Side-chain swaps in a minibinder against hepatocyte nuclear factor 1-beta

The target, from hepatocyte nuclear factor 1-beta: GSSGSSGRNRFKWGPASQQILYQAYDRQKNPSKEEREALVEECNRAECLQRGVSPSKAHGLGSNLVTEVRVYNWFANRRKEEAFRQKLAMDAYSSNSGPSSG

The starting binder, a 92-residue minibinder: SERALRRRMLRLWFRYRRLYDRLEREDGEGDEAYDEFMDEFGEEIDDFYDEFADAEDEAESESERIRVLRRFARRLIRFIRRLIRLLRRVRQ

Predicted starting complex, target first:
Amino acid sequence: GSSGSSGRNRFKWGPASQQILYQAYDRQKNPSKEEREALVEECNRAECLQRGVSPSKAHGLGSNLVTEVRVYNWFANRRKEEAFRQKLAMDAYSSNSGPSSG
Amino acid sequence: SERALRRRMLRLWFRYRRLYDRLEREDGEGDEAYDEFMDEFGEEIDDFYDEFADAEDEAESESERIRVLRRFARRLIRFIRRLIRLLRRVRQ
Repeated sequence: GSSGSSGRNRFKWGPASQQILYQAYDRQKNPSKEEREALVEECNRAECLQRGVSPSKAHGLGSNLVTEVRVYNWFANRRKEEAFRQKLAMDAYSSNSGPSSG
Repeated sequence: SERALRRRMLRLWFRYRRLYDRLEREDGEGDEAYDEFMDEFGEEIDDFYDEFADAEDEAESESERIRVLRRFARRLIRFIRRLIRLLRRVRQ
């Protein structure tokens, strides 16, 4: 039924949107505002199709409507997480590759 | 050793990530639990990655890097413990 879920309605990324965003991230980690707005439209279309809702009625997604701010934050958070993982892995790879002179 | 701690940190982070994602997807009682988690830890999580990057950049020795890794591992463990308790509440 309709979500009268207790407390509040909050946004949740669907699987289709995540696939779109991961593919976009592989192409460009820091998209422009226009690129983010195109991703918004793409994500909302995919979410509508998964729910059997017309893409022209994306507002019917309610609290799950993808917005530019949500896309912006997704990319920002992903960049931070990637940098964190890279820093953790850094000694495992780079410290041994230098031919250090004895 | 620093290498072992870095691998442990990665394992803790993936565990944290998986638990966080599970809680974020919960509906109903999960929405309230998610809000509780974010009220308690939201700002710390938002700052976590930048603080780690700054602390690692400031560390000038292996022993300083080890201290940074241990400190941030403890923060991840706190997130994980809270997430486990919340998930147990909402799933049963």

The site has two parts: a helical face of the target around K80, E81, F84, R85, K87 and L88, and a positively charged loop carrying R8, R10 and K12. The binder meets them with its first two helices and the loop between those helices. Every structure and outcome here is computed by structure prediction, and no binding has been measured. Each variant is made from the running best, initially the starting binder, and all swaps are in the binder.

1. Problem: L10, in helix 1, rests against target R85 and L88, while F52, in helix 2, lies against target F84, K87 and L88. How would L10I with F52L change the interaction? Solution: It is predicted to weaken it greatly. The variant cannot be placed reliably on the target. Branching near the backbone and removing a ring may both spoil the fit around target L88, but their effects cannot be separated.

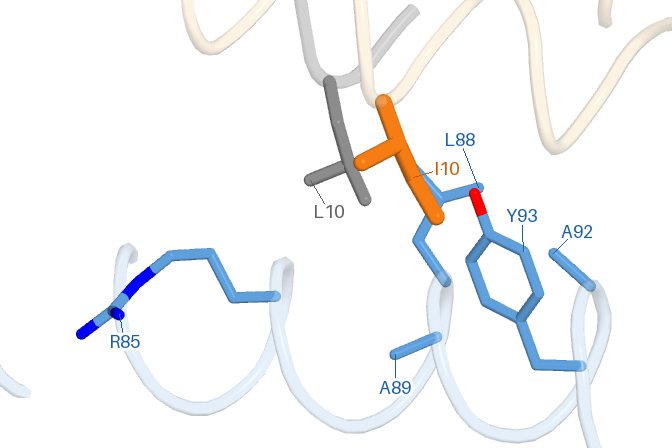
L10I near target R85, L88 and A89, with the old side chain gray, the new one orange and target residues blue. In every panel, a dashed line is a polar contact in that particular model; the text counts only contacts that most of the models share.

2. Problem: R17, in helix 1, forms a salt bridge with target E81, and the backbone of loop residue E26 hydrogen-bonds to target K12. Is there any benefit from R17V with E26D? Solution: None; the pair is a large predicted liability. Neither new residue holds a contact, the binder repositions, and its D31 loses a salt bridge to target K12. Valine cannot pair with a carboxylate, which probably contributes.

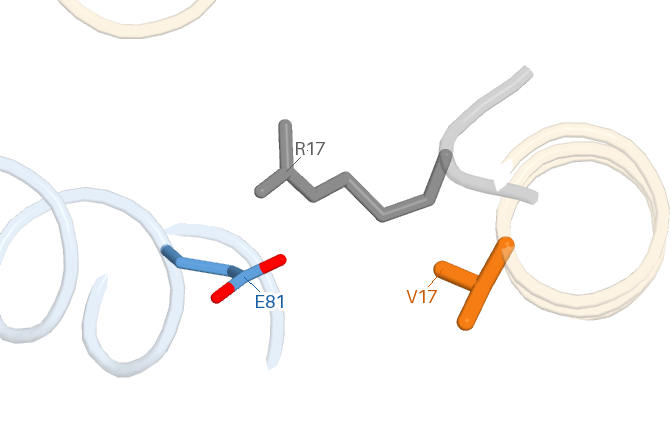
R17V beside target E81.

3. Problem: M9, in helix 1, touches target F84 and L88, and its neighbour L10 touches target R85 and L88. How does M9D with L10I alter recognition? Solution: Predicted recognition worsens sharply, and no dependable binding arrangement emerges. Burying aspartate against nonpolar side chains is likely costly, although L10I, shared with variant 1, could also be responsible.

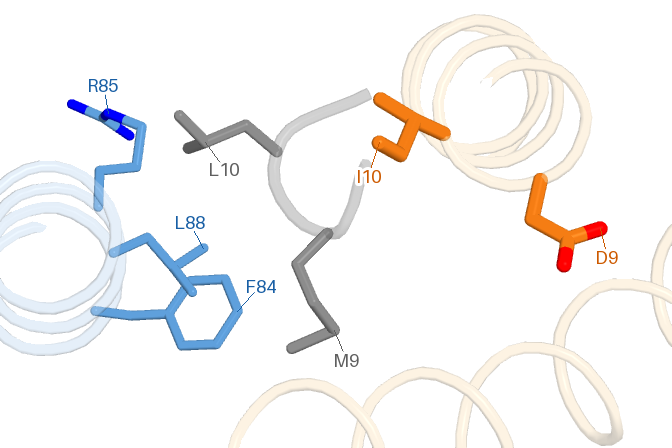
M9D and L10I laid onto the earlier design's pose, with target F84, R85 and L88.

4. Problem: R6, in helix 1, touches target L88, salt-bridges to target D91 and hydrogen-bonds to the backbone of target K87. F52 spans target F84, K87 and L88. Is R6V with F52L bad news for binding? Solution: Yes, predicted binding suffers badly. The binder shifts, V6 makes only packing contacts with target L88, D91 and A92, and L52 reaches just target F84. Losing both arginine's polar bonds and the ring's reach plausibly loosens this end of the interface.

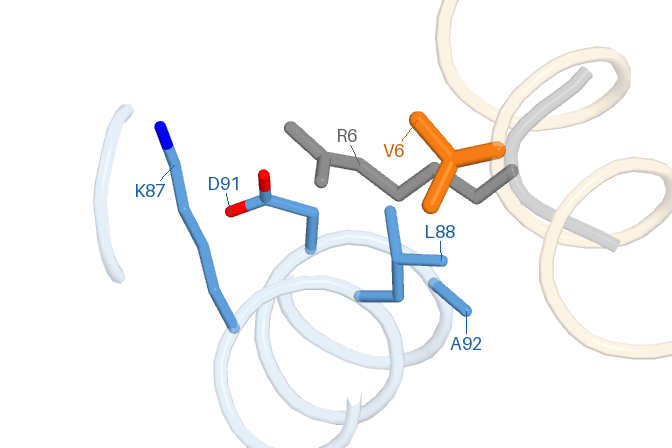
R6V among target K87, L88, D91 and A92.

5. Problem: R17 pairs with target E81, and F48, in helix 2, leans on target F84. Say whether R17D with F48D raises binding. Solution: It doesn't; predicted binding falls steeply. D17 puts a negative charge near target E81, D48 makes no lasting contact, and the binder sits differently. Replacing attraction with repulsion is a likely cause, though an acid at the formerly nonpolar position 48 may add to it.

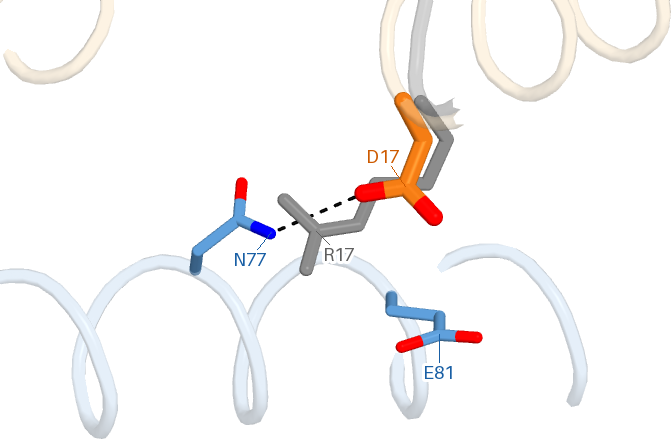
R17D near target N77 and E81, with the old binder laid onto the new pose.

6. Problem: In helix 2, A53 grazes target K87 and D57 forms a salt bridge with it. Would A53M with D57E give a better binder? Solution: No, the prediction is a roughly equivalent one. M53 reaches target A83, F84 and K87, while E57 drops the salt bridge. Gain and loss may cancel, or neither may matter much. The running best stays.

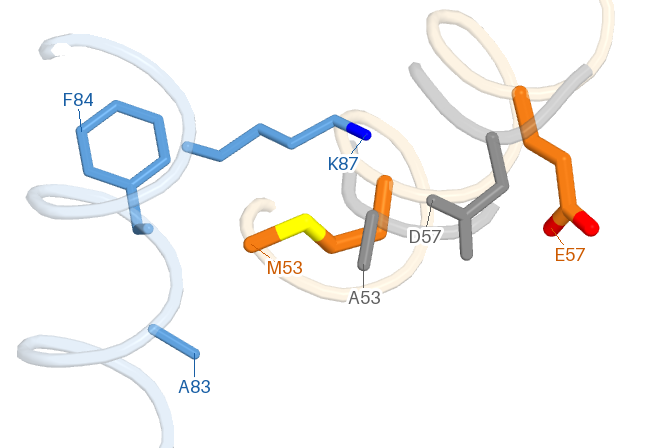
A53M and D57E beside target A83, F84 and K87.

7. Problem: L23, in helix 1, brushes target R10, while D35, in helix 2, has no regular partner. How would L23Q with D35E change the interaction? Solution: It is expected to weaken it. Q23 is out of contact, and E35 only skims target R10. Binder E26 and D31 lose their bonds to target K12, so the harm may be indirect.

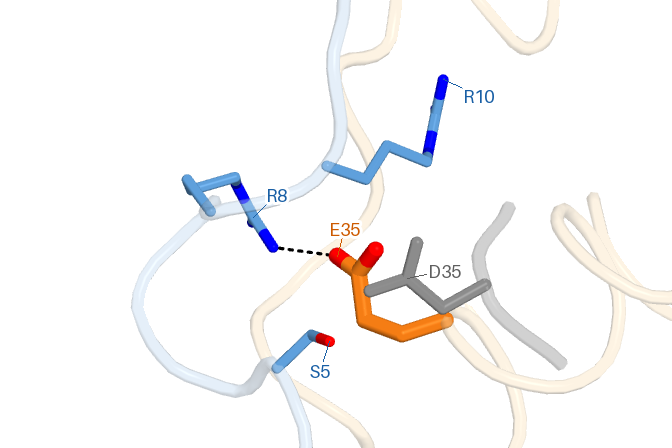
D35E near target S5, R8 and R10, with the old binder laid onto the new pose.

8. Problem: W13, in helix 1, covers target E81, F84 and R85, and loop residue D27 salt-bridges to target K12. Does W13Y with D27T bring any benefit? Solution: No, it is a predicted liability. Y13 keeps those neighbours and adds a hydrogen bond to target E81, but T27 lets go of target K12 and the binder moves. The new bond apparently cannot offset the smaller ring, the lost charge, or both.

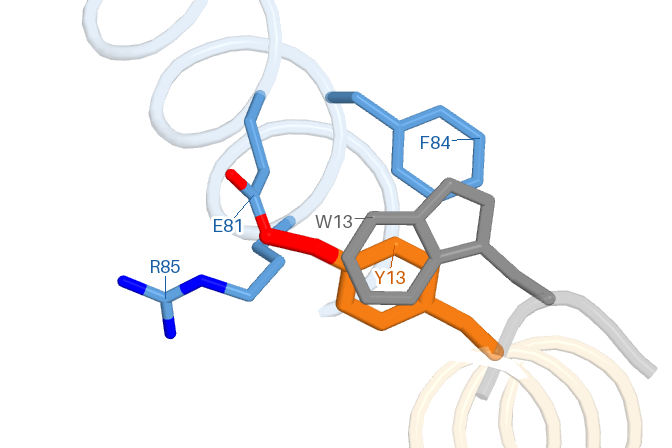
W13Y against target E81, F84 and R85.

9. Problem: W13 sits against target E81, F84 and R85, and D31, in helix 2, forms salt bridges with target R10 and K12. How does W13F with D31S alter recognition? Solution: Recognition worsens in the prediction. F13 keeps the same partners, but S31 hardly reaches target K12, and binder E26 and D27 lose their bonds to that lysine. A looser hold on the target loop may explain this, as may the smaller ring.

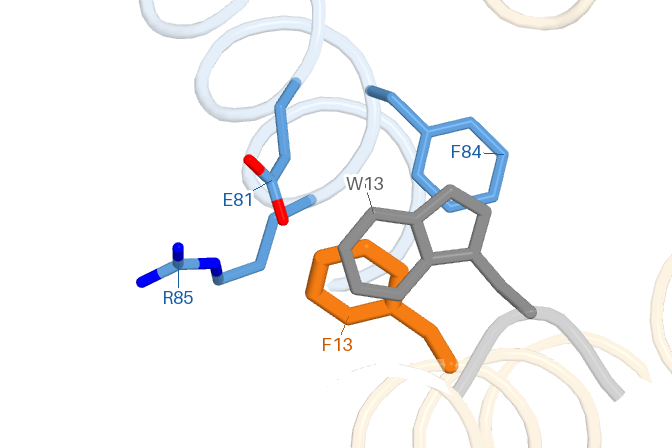
W13F against target E81, F84 and R85.

10. Problem: Y20, in helix 1, has no consistent contact, and F48 touches target F84. Is Y20F with F48V bad news? Solution: No, good news: predicted binding rises, and both swaps enter the running best. Neither new residue keeps a contact with the target. Elsewhere, binder R3, Y34 and D35 settle against target A92, K12 and R10 respectively, while D27 loses its salt bridge. Direct contacts do not explain the gain; the binder's own helices may fit together differently.

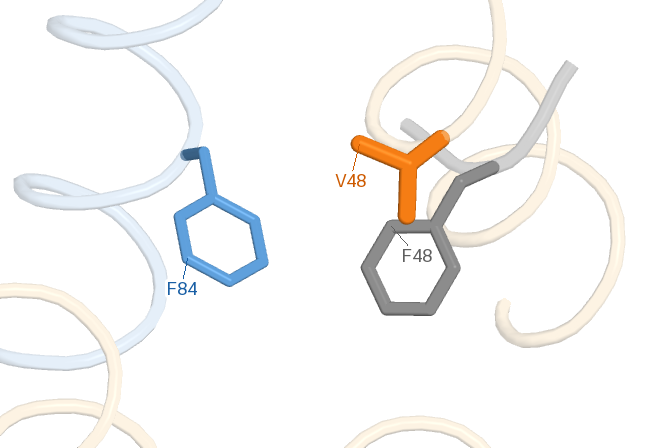
F48V near target F84.

11. Problem: R17 pairs with target E81 while lying near the positive target R78, and M38, in helix 2, lies along target R10. Say whether R17K with M38W raises binding. Solution: It doesn't; it greatly lowers predicted binding. K17 keeps the salt bridge, but W38 loses its partner, the binder shifts, and its D35 and D39 release target R10. Tryptophan may be too bulky here, or lysine may substitute poorly for arginine's broad, flat tip.

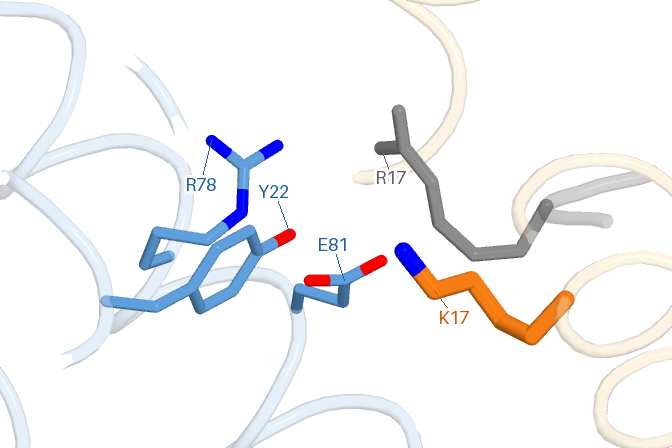
R17K with target Y22, R78 and E81.

12. Problem: F14, in helix 1, rests on target R85, and D27 now has no stable partner. Would F14L with D27R give a better binder? Solution: No, a much worse one is predicted. L14 loses target R85. R27 hydrogen-bonds to the backbone of target W13 but brings positive charge against target K12, which loses its bonds to binder E26 and D31. Both the repulsion and the missing ring could contribute.

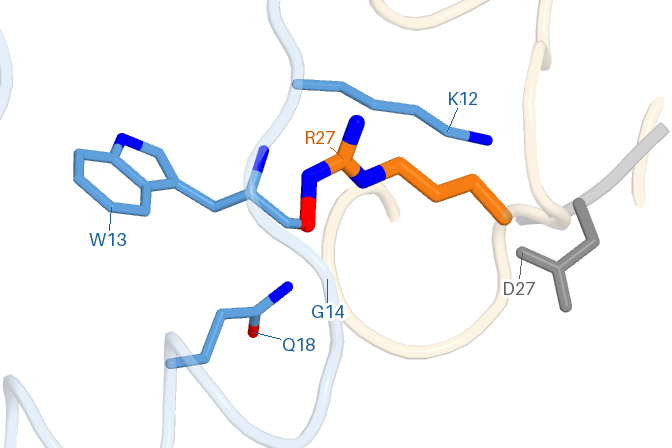
D27R near target K12, W13, G14 and Q18.

13. Problem: D31 now salt-bridges to target R8 and K12. E56, in helix 2, pairs with target K87 but sits near the negative target D91. How would D31Y with E56W change the interaction? Solution: It is predicted to strengthen it, and both swaps join the running best. Y31 lies against target R8, R10 and K12 and hydrogen-bonds to the backbone of target N9 and R10. W56 rests on target K87. Binder R6 gains bonds to the backbone of target L88 and M90, and R17 gains one to target Y22. Aromatic rings suit long arginine and lysine side chains, and a repulsion disappears, but neither swap can claim sole credit.

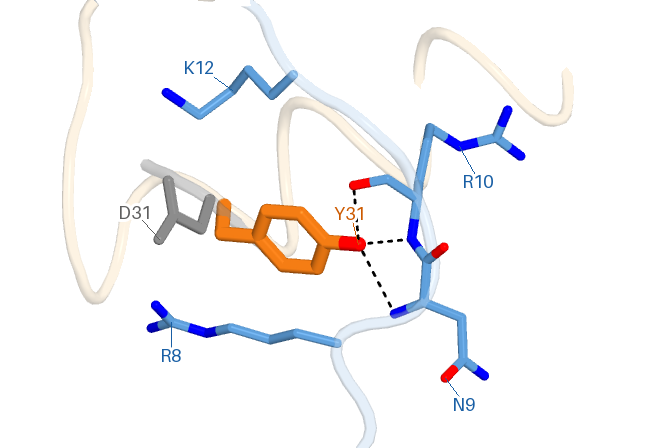
D31Y among target R8, N9, R10 and K12.

14. Problem: R17 now bonds to both target Y22 and E81, and loop residue G28 just brushes target R8. Is there any benefit from R17A with G28S? Solution: None; the predicted penalty is large. Both new residues are out of contact, the binder moves, and its E24 and E26 lose their backbone bonds to target K12. Alanine probably removes an anchor, while serine may restrict the binder's loop.

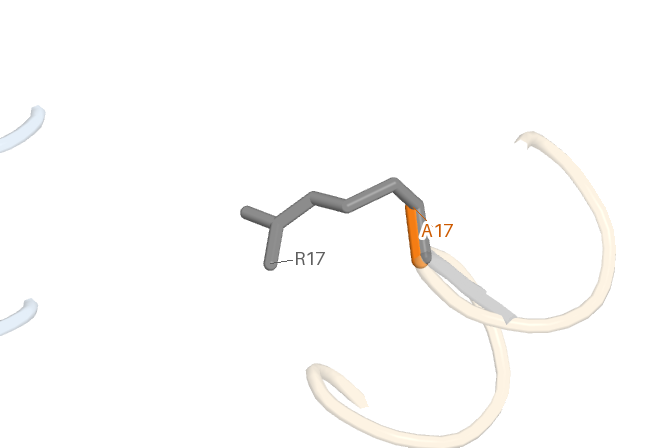
R17A, with the old binder laid onto the new pose and no target residue close enough to draw.

15. Problem: L10 nestles against target R85, L88 and A89, while E29, in helix 2, has no regular partner. How does L10E with E29D alter recognition? Solution: Predicted recognition worsens. E10 only grazes target R85 and L88, D29 stays out of contact, and binder Y31 loses target R10. Despite the nearby arginine, position 10 seems to need leucine's nonpolar shape more than an opposite charge.

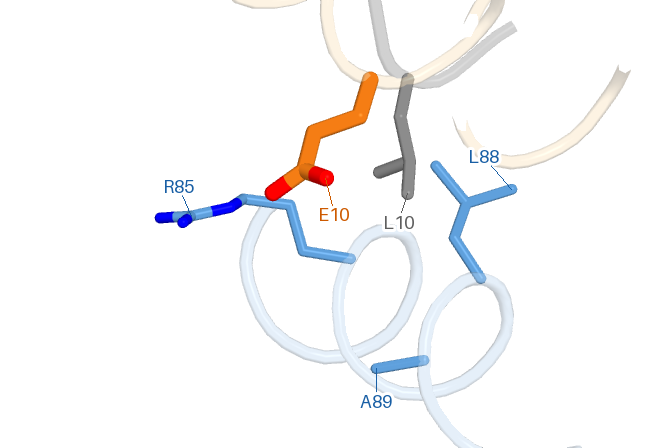
L10E beside target R85, L88 and A89.

16. Problem: R17 holds target Y22 and E81, and F52 spans target F84, K87 and L88. Is R17E with F52V bad news? Solution: Yes, predicted binding suffers heavily. E17 finds a salt bridge with target R85 but sits near the negative target E81, and V52 keeps only target F84. The binder shifts, and its M9 leaves target F84 and L88. Charge reversal and reduced packing are both plausible causes.

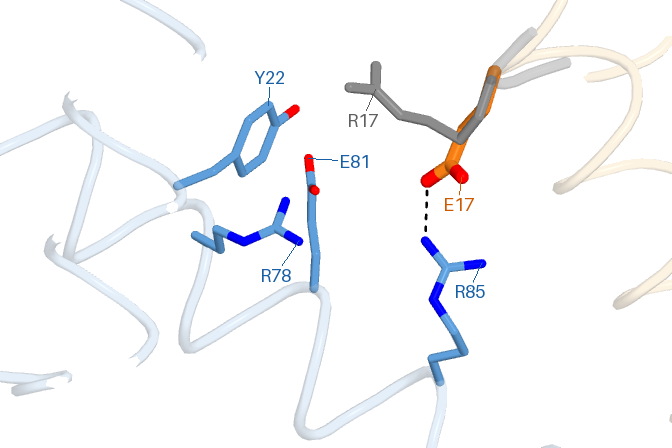
R17E with target Y22, R78, E81 and R85.

17. Problem: D50, in helix 2, salt-bridges to target K80, and F52 touches target F84, K87 and L88. Say whether D50E with F52W raises binding. Solution: It doesn't; predicted binding drops. E50 scarcely meets target K80, and W52 keeps target F84 and L88 but loses K87. The longer acid and the larger ring may each fit less well, even though charge and aromatic character are preserved.

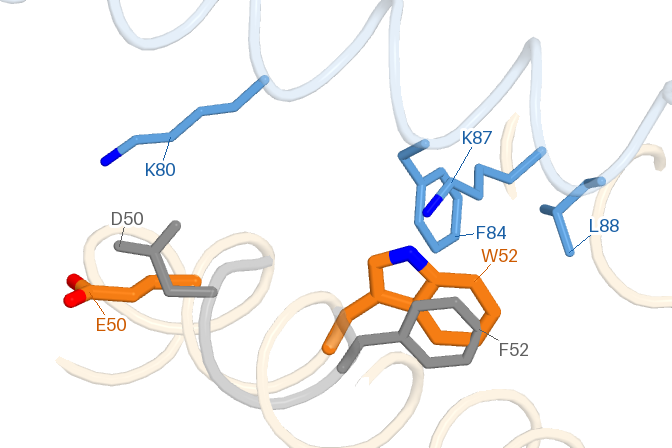
D50E and F52W with target K80, F84, K87 and L88.

The best design overall is variant 13, which carries Y20F, F48V, D31Y and E56W. It is predicted to bind far better than the starting binder, with a confidently modelled interface.

Its sequence: SERALRRRMLRLWFRYRRLFDRLEREDGEGYEAYDEFMDEFGEEIDDVYDEFADAWDEAESESERIRVLRRFARRLIRFIRRLIRLLRRVRQ

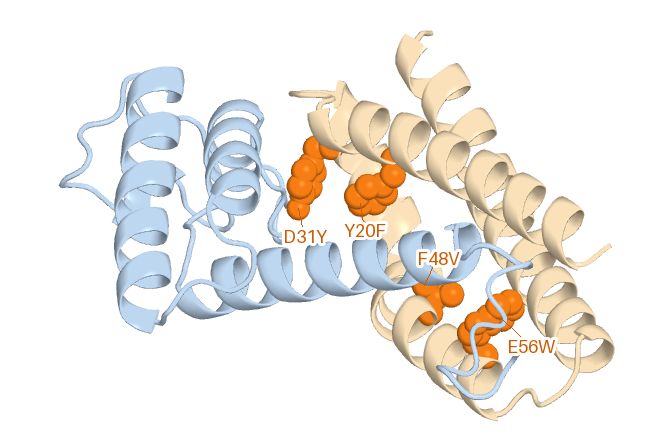
The whole final complex, with the target pale blue, the binder pale orange and side chains that differ from the start as orange spheres.

What does this target want from a binder? On its helical face, the predictions favor nonpolar cover for target F84, R85 and L88, supplied by binder M9, L10, W13, F14 and F52. They favor arginine at binder position 17, reaching target E81 and Y22, and at position 6, bonding to the target backbone. Around the edge, binder D50 pairs with target K80, while W56 and D57 meet target K87. Binder position 48 does not need an aromatic ring.

At the target's basic loop, the predictions favor a mix of rings and acids. Binder Y31 and Y34 lie against the long side chains, D35 and D39 pair with target R10, M38 rests alongside it, and the backbone of E24 and E26 holds target K12.

The predictions disfavor variants with acids at binder positions 9, 10 or 17, positive charge at 27, tryptophan at 38, smaller rings at 13, or any of the tested replacements for L10, R17 and F52. Because every swap is tested with a partner, these preferences for individual positions remain inferences.